# Editing an antibody Fv against a bacterial response regulatory domain

The target was a bacterial protein containing a response regulatory domain.

Target sequence: MSNRILYIDDEDDIREVAEMALELDPSFVVRTCGSGREGLMAAREWQPDLIMLDVMMPELDGPGVLELLRQDAATAAIPVVFITARTQAHEVARLHELGARGVLAKPFDAMTLAQQVRGFLDG

Starting antibody Fv: VH: QLQLQESGPGLVKPSETLTLTCTVSGGSISDSSYDWVWIRQPPGKGLEWIGHIDSSGSTKYNPSLKSRVTVSVDTSKNQFSLKLNSVAATDTALYYCARFRLSHSSSKFDIWGQGTLVTVSS VL: QSALTQPASVSGSPGQSITISCTGTSSDIGLYDVVSWYQQHPGKAPELMIYKVSNRPSGVSDRFSGSKSGNTASLTISGLQAEDEADYYCSSIDDDLDDVFGGGTKLTVL

Here is the predicted structure of the unmutated complex.
Amino acid sequence: MSNRILYIDDEDDIREVAEMALELDPSFVVRTCGSGREGLMAAREWQPDLIMLDVMMPELDGPGVLELLRQDAATAAIPVVFITARTQAHEVARLHELGARGVLAKPFDAMTLAQQVRGFLDG
Amino acid sequence: QLQLQESGPGLVKPSETLTLTCTVSGGSISDSSYDWVWIRQPPGKGLEWIGHIDSSGSTKYNPSLKSRVTVSVDTSKNQFSLKLNSVAATDTALYYCARFRLSHSSSKFDIWGQGTLVTVSS
Amino acid sequence: QSALTQPASVSGSPGQSITISCTGTSSDIGLYDVVSWYQQHPGKAPELMIYKVSNRPSGVSDRFSGSKSGNTASLTISGLQAEDEADYYCSSIDDDLDDVFGGGTKLTVL
């Protein structure tokens, strides 16, 4: 009855806070990755139920990670929720056009993040 | 224009350590959009990827060489370096440094150094 | 891990079109659309000709085109010219995100 949540973000402090915030839901098993490359490998090996994905990362950014996830049959069906500081309507619409399950704003509320993520899994 | 230049010894004795340095000019090695790469080409043969390093020092190496290879970055000198331990005659090659980017829009080695020949001989 | 397979050599006459193949597996060429092609003249460093399967960087002639079907990528050079005589290498990444190169193809212009 647990759900595997993979959180991908290049900023150490944000990853640490996100992990703690997600673990407020005791049914979540959380892993974090500090790069898009690490995230792709973890997605394939660990098979998360949902991926939370930072948009702005060096080398391989969030949109790039999503594109590669969708090309690999082993990861193509995994829902992706972007985390972004860019929340204007056209930016959010672009992320949905890429096939995102959802988009969440940064900074996130540490007390409600797990509940928001539960909503994407259930709905 | 960004340019890459390899430097180091042209001759190394068997069982010793090869050290090469790549100097980046016309741009910054701290640009987080890119990896910095070593590639080699034995005489008359094809290209072999050696490894990547990013500006934070995170590395990825060719599994066949991983036990002998260290790649490092020195952001204060705008340089990155290759150290290859325990060299043998089969390590004789042209050594290139290159700039690499993996993104949803590309996967490419878009800028290369001129190459430096390293001969392993007693 | 696995080297990508290219023919050792191809030849053509000026004005003809030629195609160089690059065959891998479902774990590299067949996995991602990230194939790139490099031209290397004797004594020179390789130069990027094609990336992301079919994209040309600025300054590369539209005589060069790329494609992919299944586990095989192809570089096509149309209107063959003497300066196209060079070695050509394909590259991709595998499912461990390691870079892989083809063995190279020597193009001779007759």

The site combined helical target residues, including R37, L40, E67, L68 and Q71, with an acidic loop running from P58 to D61. Antibody residues are marked heavy or light and numbered sequentially along each chain. Every structure and binding effect here was predicted from computer-built interfaces, and none was measured.

At the start, heavy D35 formed a salt bridge with target R37, and light K52 formed another with E67. Heavy S32, D54 and L102 met the acidic loop. Light L31, Y32 and D33 engaged target D72, L68 and Q71, respectively, while light L97 lay against R37 and L40.

## Step 1: heavy H104->Y / light D33->Q

With this pair introduced, the predicted verdict for binding was severe impairment. Heavy H104 had grazed target D61, P63, G64 and E67, and light D33 had made a backbone hydrogen bond to Q71. The variant could not be placed reliably. Tyrosine may have been too bulky, but either edit could have been responsible.

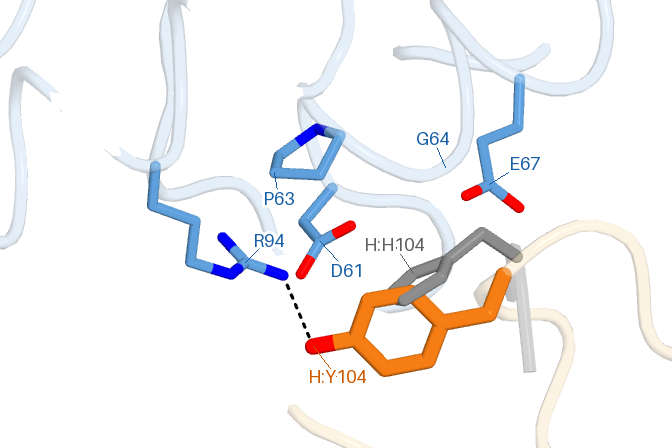
Heavy H104->Y, with the old side chain gray, the new one orange, and target D61, P63, G64, E67 and R94 blue. Each close-up shows one of several predicted models, with close polar atoms joined by dashes; the description keeps to bonds found in a majority of the models.

## Step 2: heavy S32->V / Y34->M / D54->S / F100->L

Once the binder acquired these edits, the modelled complex was far less stable. Heavy S32 had rested on target P58 and shared a backbone hydrogen bond with E59. Heavy D54 had pressed against E59, while heavy Y34 and F100 had brushed E59 and R37, respectively. Removing an acid beside E59 might have eased repulsion, but any benefit was outweighed, and no dependable structure showed why.

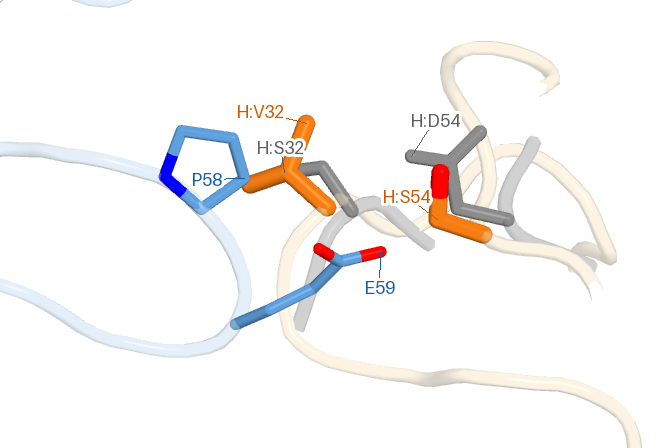
Heavy S32->V / D54->S laid onto the earlier pose, with target P58 and E59.

## Step 3: heavy D35->Y / H104->D

These edits weakened predicted affinity and left the binding geometry uncertain. Tyrosine could not replace heavy D35's salt bridge with target R37, and aspartate at heavy 104 would have brought negative charge near target D61 and E67. Both were plausible costs.

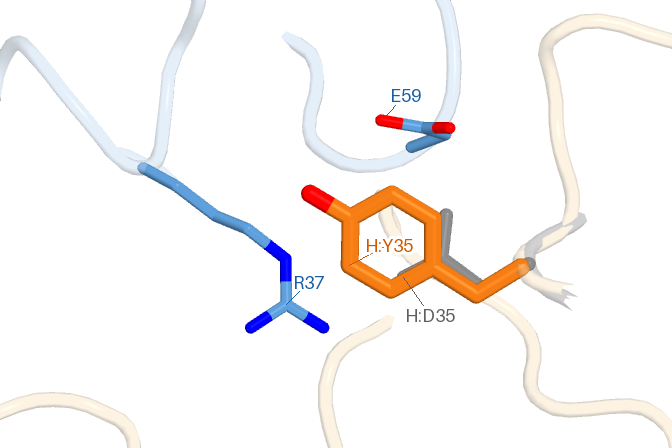
Heavy D35->Y laid onto the earlier pose, with target R37 and E59.

## Step 4: heavy S33->Y / D54->Y

Per the model, the two tyrosines probably lowered affinity sharply. Heavy S33 had just reached target E59, with heavy D54 more closely engaged. Two large rings may have crowded the acidic loop, although no trustworthy pose emerged to check this.

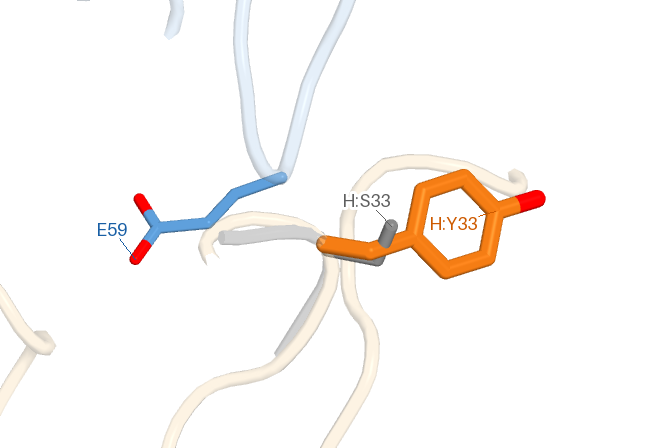
Heavy S33->Y laid onto the earlier pose, with target E59.

## Step 5: heavy H104->M

When methionine alone was introduced, predicted binding was impaired. Its contacts could not be assigned, but the single edit suggested that histidine's glancing touches mattered. A polar ring able to donate hydrogen bonds may have suited target D61 and E67 better than a flexible, nonpolar chain.

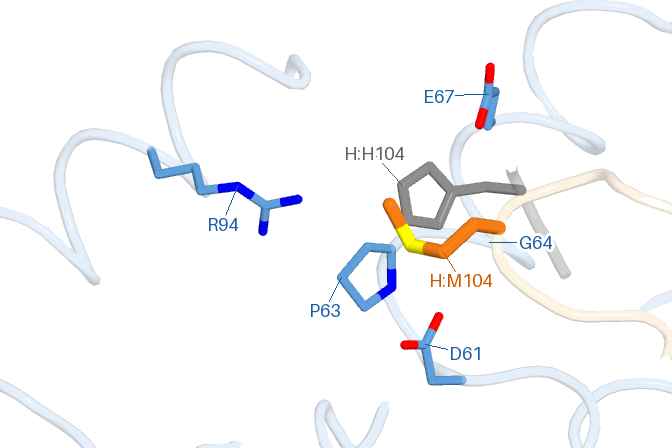
Heavy H104->M with target D61, P63, G64, E67 and R94.

## Step 6: heavy Y34->K / F100->A / light D33->T / L97->W

With these edits, the complex was expected to be much less stable. They removed two heavy-chain rings at the edge of target E59 and R37, changed Q71's partner, and enlarged light L97, which had fitted against R37 and L40. Tryptophan may have overfilled that spot, but without a settled pose the cause remained open.

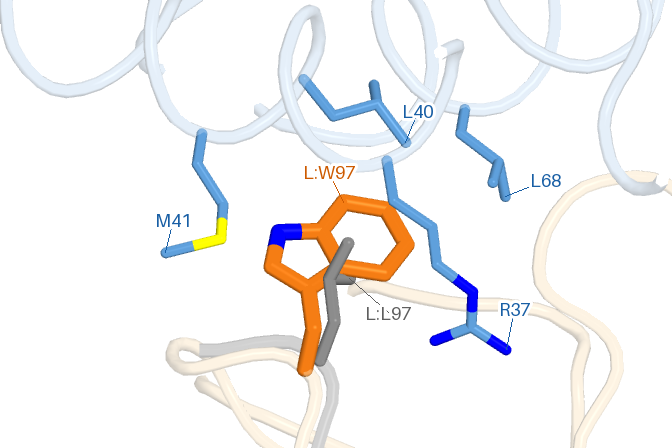
Light L97->W laid onto the earlier pose, with target R37, L40, M41 and L68.

## Step 7: heavy Y34->N

This edit left predicted affinity about as it was. Tyrosine had only skimmed target E59, and asparagine made no lasting contact, so the ring appeared dispensable. The starting Fv remained the best design so far.

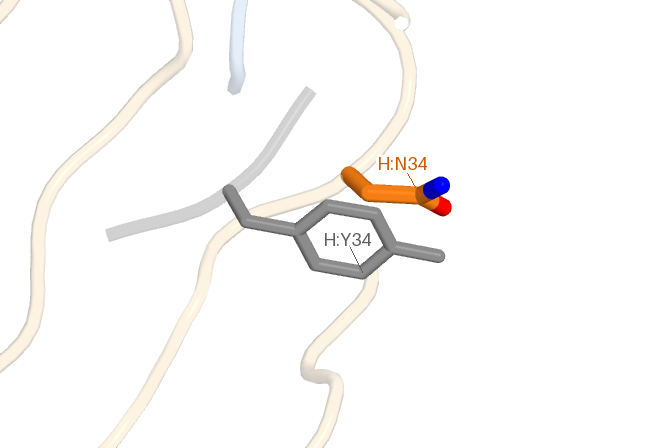
Heavy Y34->N, with no target residue close enough to be drawn.

## Step 8: heavy H52->F

According to the model, phenylalanine probably boosted affinity. Where histidine had scarcely reached target R37, the new ring packed against it, and heavy S55 gained hydrogen bonds to E59. Arginine's flat charged end and aliphatic stem both pair well with aromatic rings, and this contact may have steadied the surrounding CDR-H2 loop. The edit was carried forward.

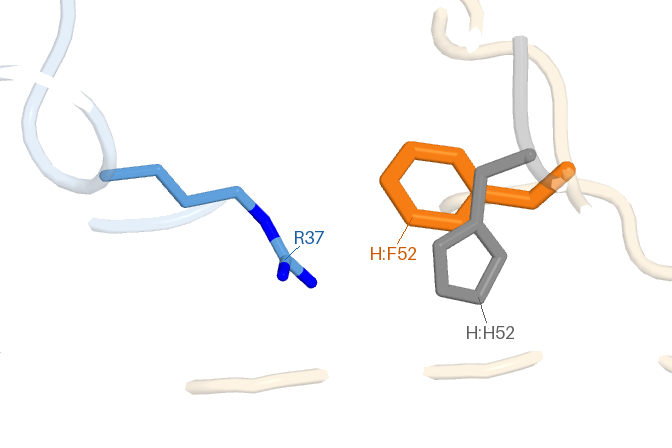
Heavy H52->F with target R37.

## Step 9: heavy F52->S

With serine introduced here, computed binding fell far below that of the best design so far. Packing against target R37 disappeared, as did heavy S55's hydrogen bonds to E59 and light L97's backbone hydrogen bond to R37. Unlike either ring, serine was presumably too small to support this corner of the interface. Phenylalanine stayed.

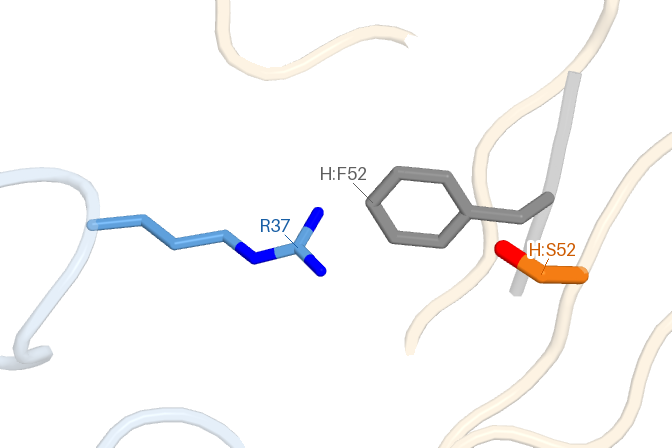
Heavy F52->S with target R37.

## Step 10: light Y32->M / D33->Y

On acquiring this pair, the binder was predicted to form a far less stable complex, with no well-defined orientation. Light Y32 had covered target L68, and light D33 had both packed against and hydrogen-bonded to Q71. Shifting the ring along by one position may have spoiled both fits.

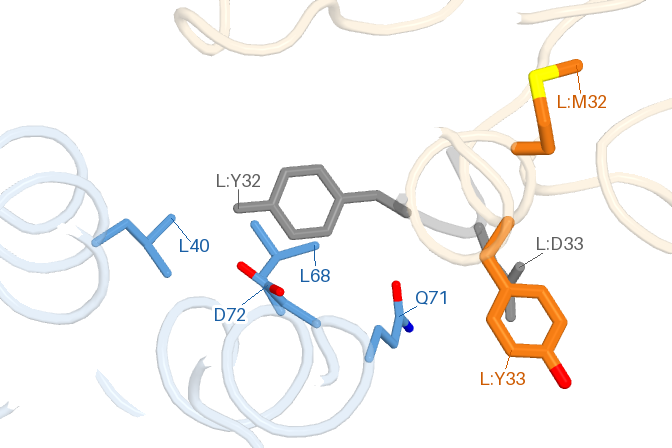
Light Y32->M / D33->Y laid onto the earlier pose, with target L40, L68, Q71 and D72.

## Step 11: heavy S33->G / light D95->I

Together these edits improved predicted affinity. Light D95 had hardly touched target R44 despite their opposite charges, whereas isoleucine packed against it. Heavy G33 grazed E59 as serine had. Meanwhile, heavy S32 let go of P58 and E59, and light L97 lost its backbone hydrogen bond to R37. The new packing plausibly outweighed these losses, though neither edit was tested alone. Both were carried forward.

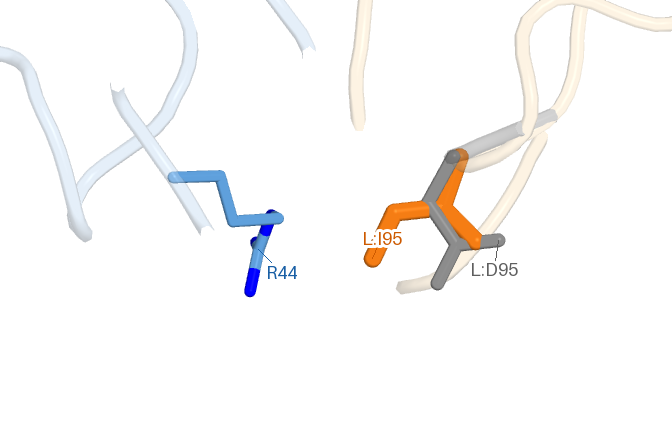
Light D95->I with target R44.

## Step 12: heavy G33->S / S106->F

In the model, this pair probably lowered affinity relative to the best design so far. Heavy 33 still only brushed target E59, heavy 106 had no persistent contact before or after, and heavy S32 actually regained its backbone hydrogen bond with E59. The contacts did not explain the decline, and the pair was dropped.

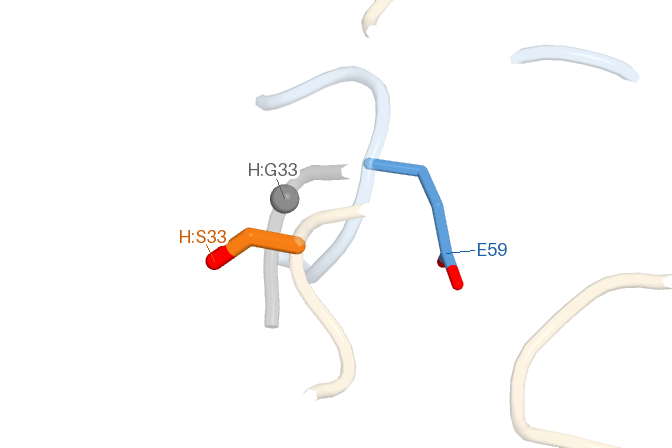
Heavy G33->S with target E59.

## Step 13: heavy D35->L / K60->H

With these edits introduced, the predicted verdict was impairment. Heavy 35 traded its salt bridge with target R37 for packing against E59. Heavy 60, previously out of contact, now lay against R37 and hydrogen-bonded to it. Heavy F52 also reached E59, but heavy D54 and S55 lost their hold on that residue. The new contacts apparently did not repay the lost salt bridge and hydrogen bonds, and neither edit was kept.

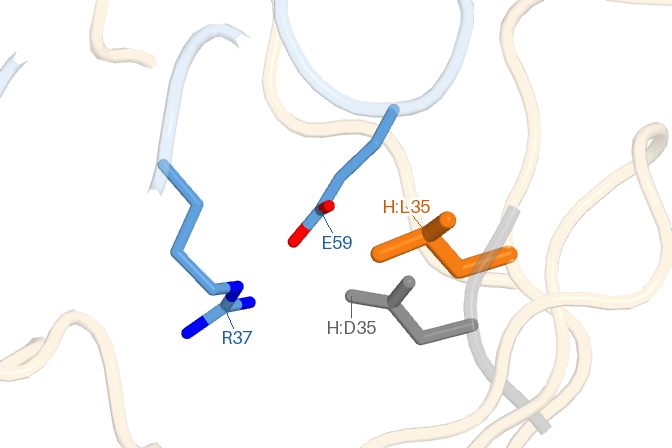
Heavy D35->L with target R37 and E59.

## Step 14: heavy G33->R / F52->H / S106->F / K108->G

Once the binder acquired this set, the modelled complex was more stable, and all four edits were kept. Heavy S32 recovered its packing on target P58 and its backbone hydrogen bond with E59. Heavy F52 had by then been only grazing R37, as histidine now did, and heavy 106 and 108 remained without steady contacts. Heavy R33 touched E59 as faintly as glycine had. Its positive charge may have complemented the acidic loop, but no single edit could be credited.

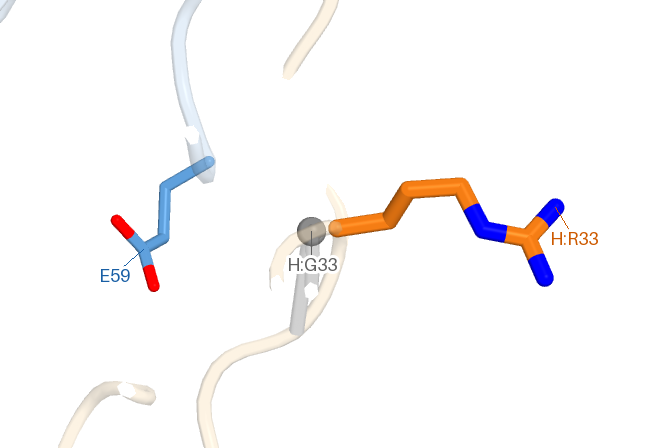
Heavy G33->R with target E59.

## The final design and what the target favored

The step 14 variant was the best overall, with a confidently modelled interface and far better predicted binding than the start. Its net edits were heavy S33->R / S106->F / K108->G / light D95->I.

Final sequence: VH: QLQLQESGPGLVKPSETLTLTCTVSGGSISDSRYDWVWIRQPPGKGLEWIGHIDSSGSTKYNPSLKSRVTVSVDTSKNQFSLKLNSVAATDTALYYCARFRLSHSFSGFDIWGQGTLVTVSS VL: QSALTQPASVSGSPGQSITISCTGTSSDIGLYDVVSWYQQHPGKAPELMIYKVSNRPSGVSDRFSGSKSGNTASLTISGLQAEDEADYYCSSIDIDLDDVFGGGTKLTVL

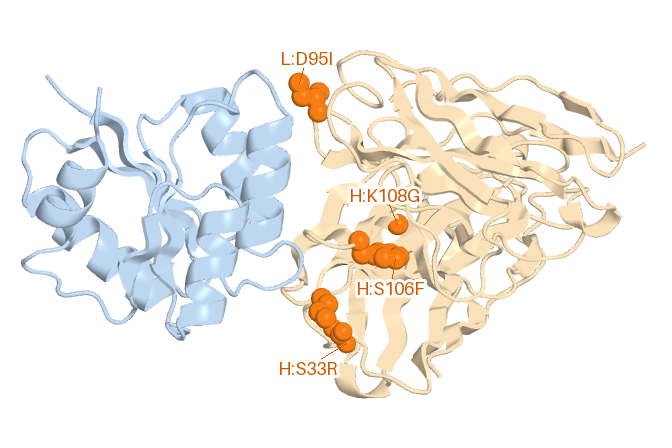
The whole final complex, with the target pale blue, the binder pale orange, and side chains that differ from the start as orange spheres.

Along the target's helices, the predictions favored two charge pairs: an acid at heavy 35 for R37 and a base at light 52 for E67. Around them, they favored aliphatic side chains at light 95 against R44 and at light 97 against R37, L40 and M41. Histidine suited heavy 104, where it finally packed on P63 and E67 and hydrogen-bonded to E67. Light Y32 on L68 and light D33 at Q71 also belonged to the favored arrangement, although they were only ever changed alongside other residues.

At the acidic loop, the best model used small polar residues, heavy S32 and S55, to hydrogen-bond with E59, and tolerated heavy D54 beside it. Heavy L102 covered L60 and, farther along, light L31 met D72, though these leucines, like heavy S55 and light K52, were never varied.

The predictions argued most directly for keeping a ring, histidine or phenylalanine, rather than serine at heavy 52, and for avoiding methionine at heavy 104. On the weaker evidence of combined edits, they also disfavored removing the heavy D35 charge, replacing light D33, or adding bulky aromatics at heavy 33, heavy 54 or light 97.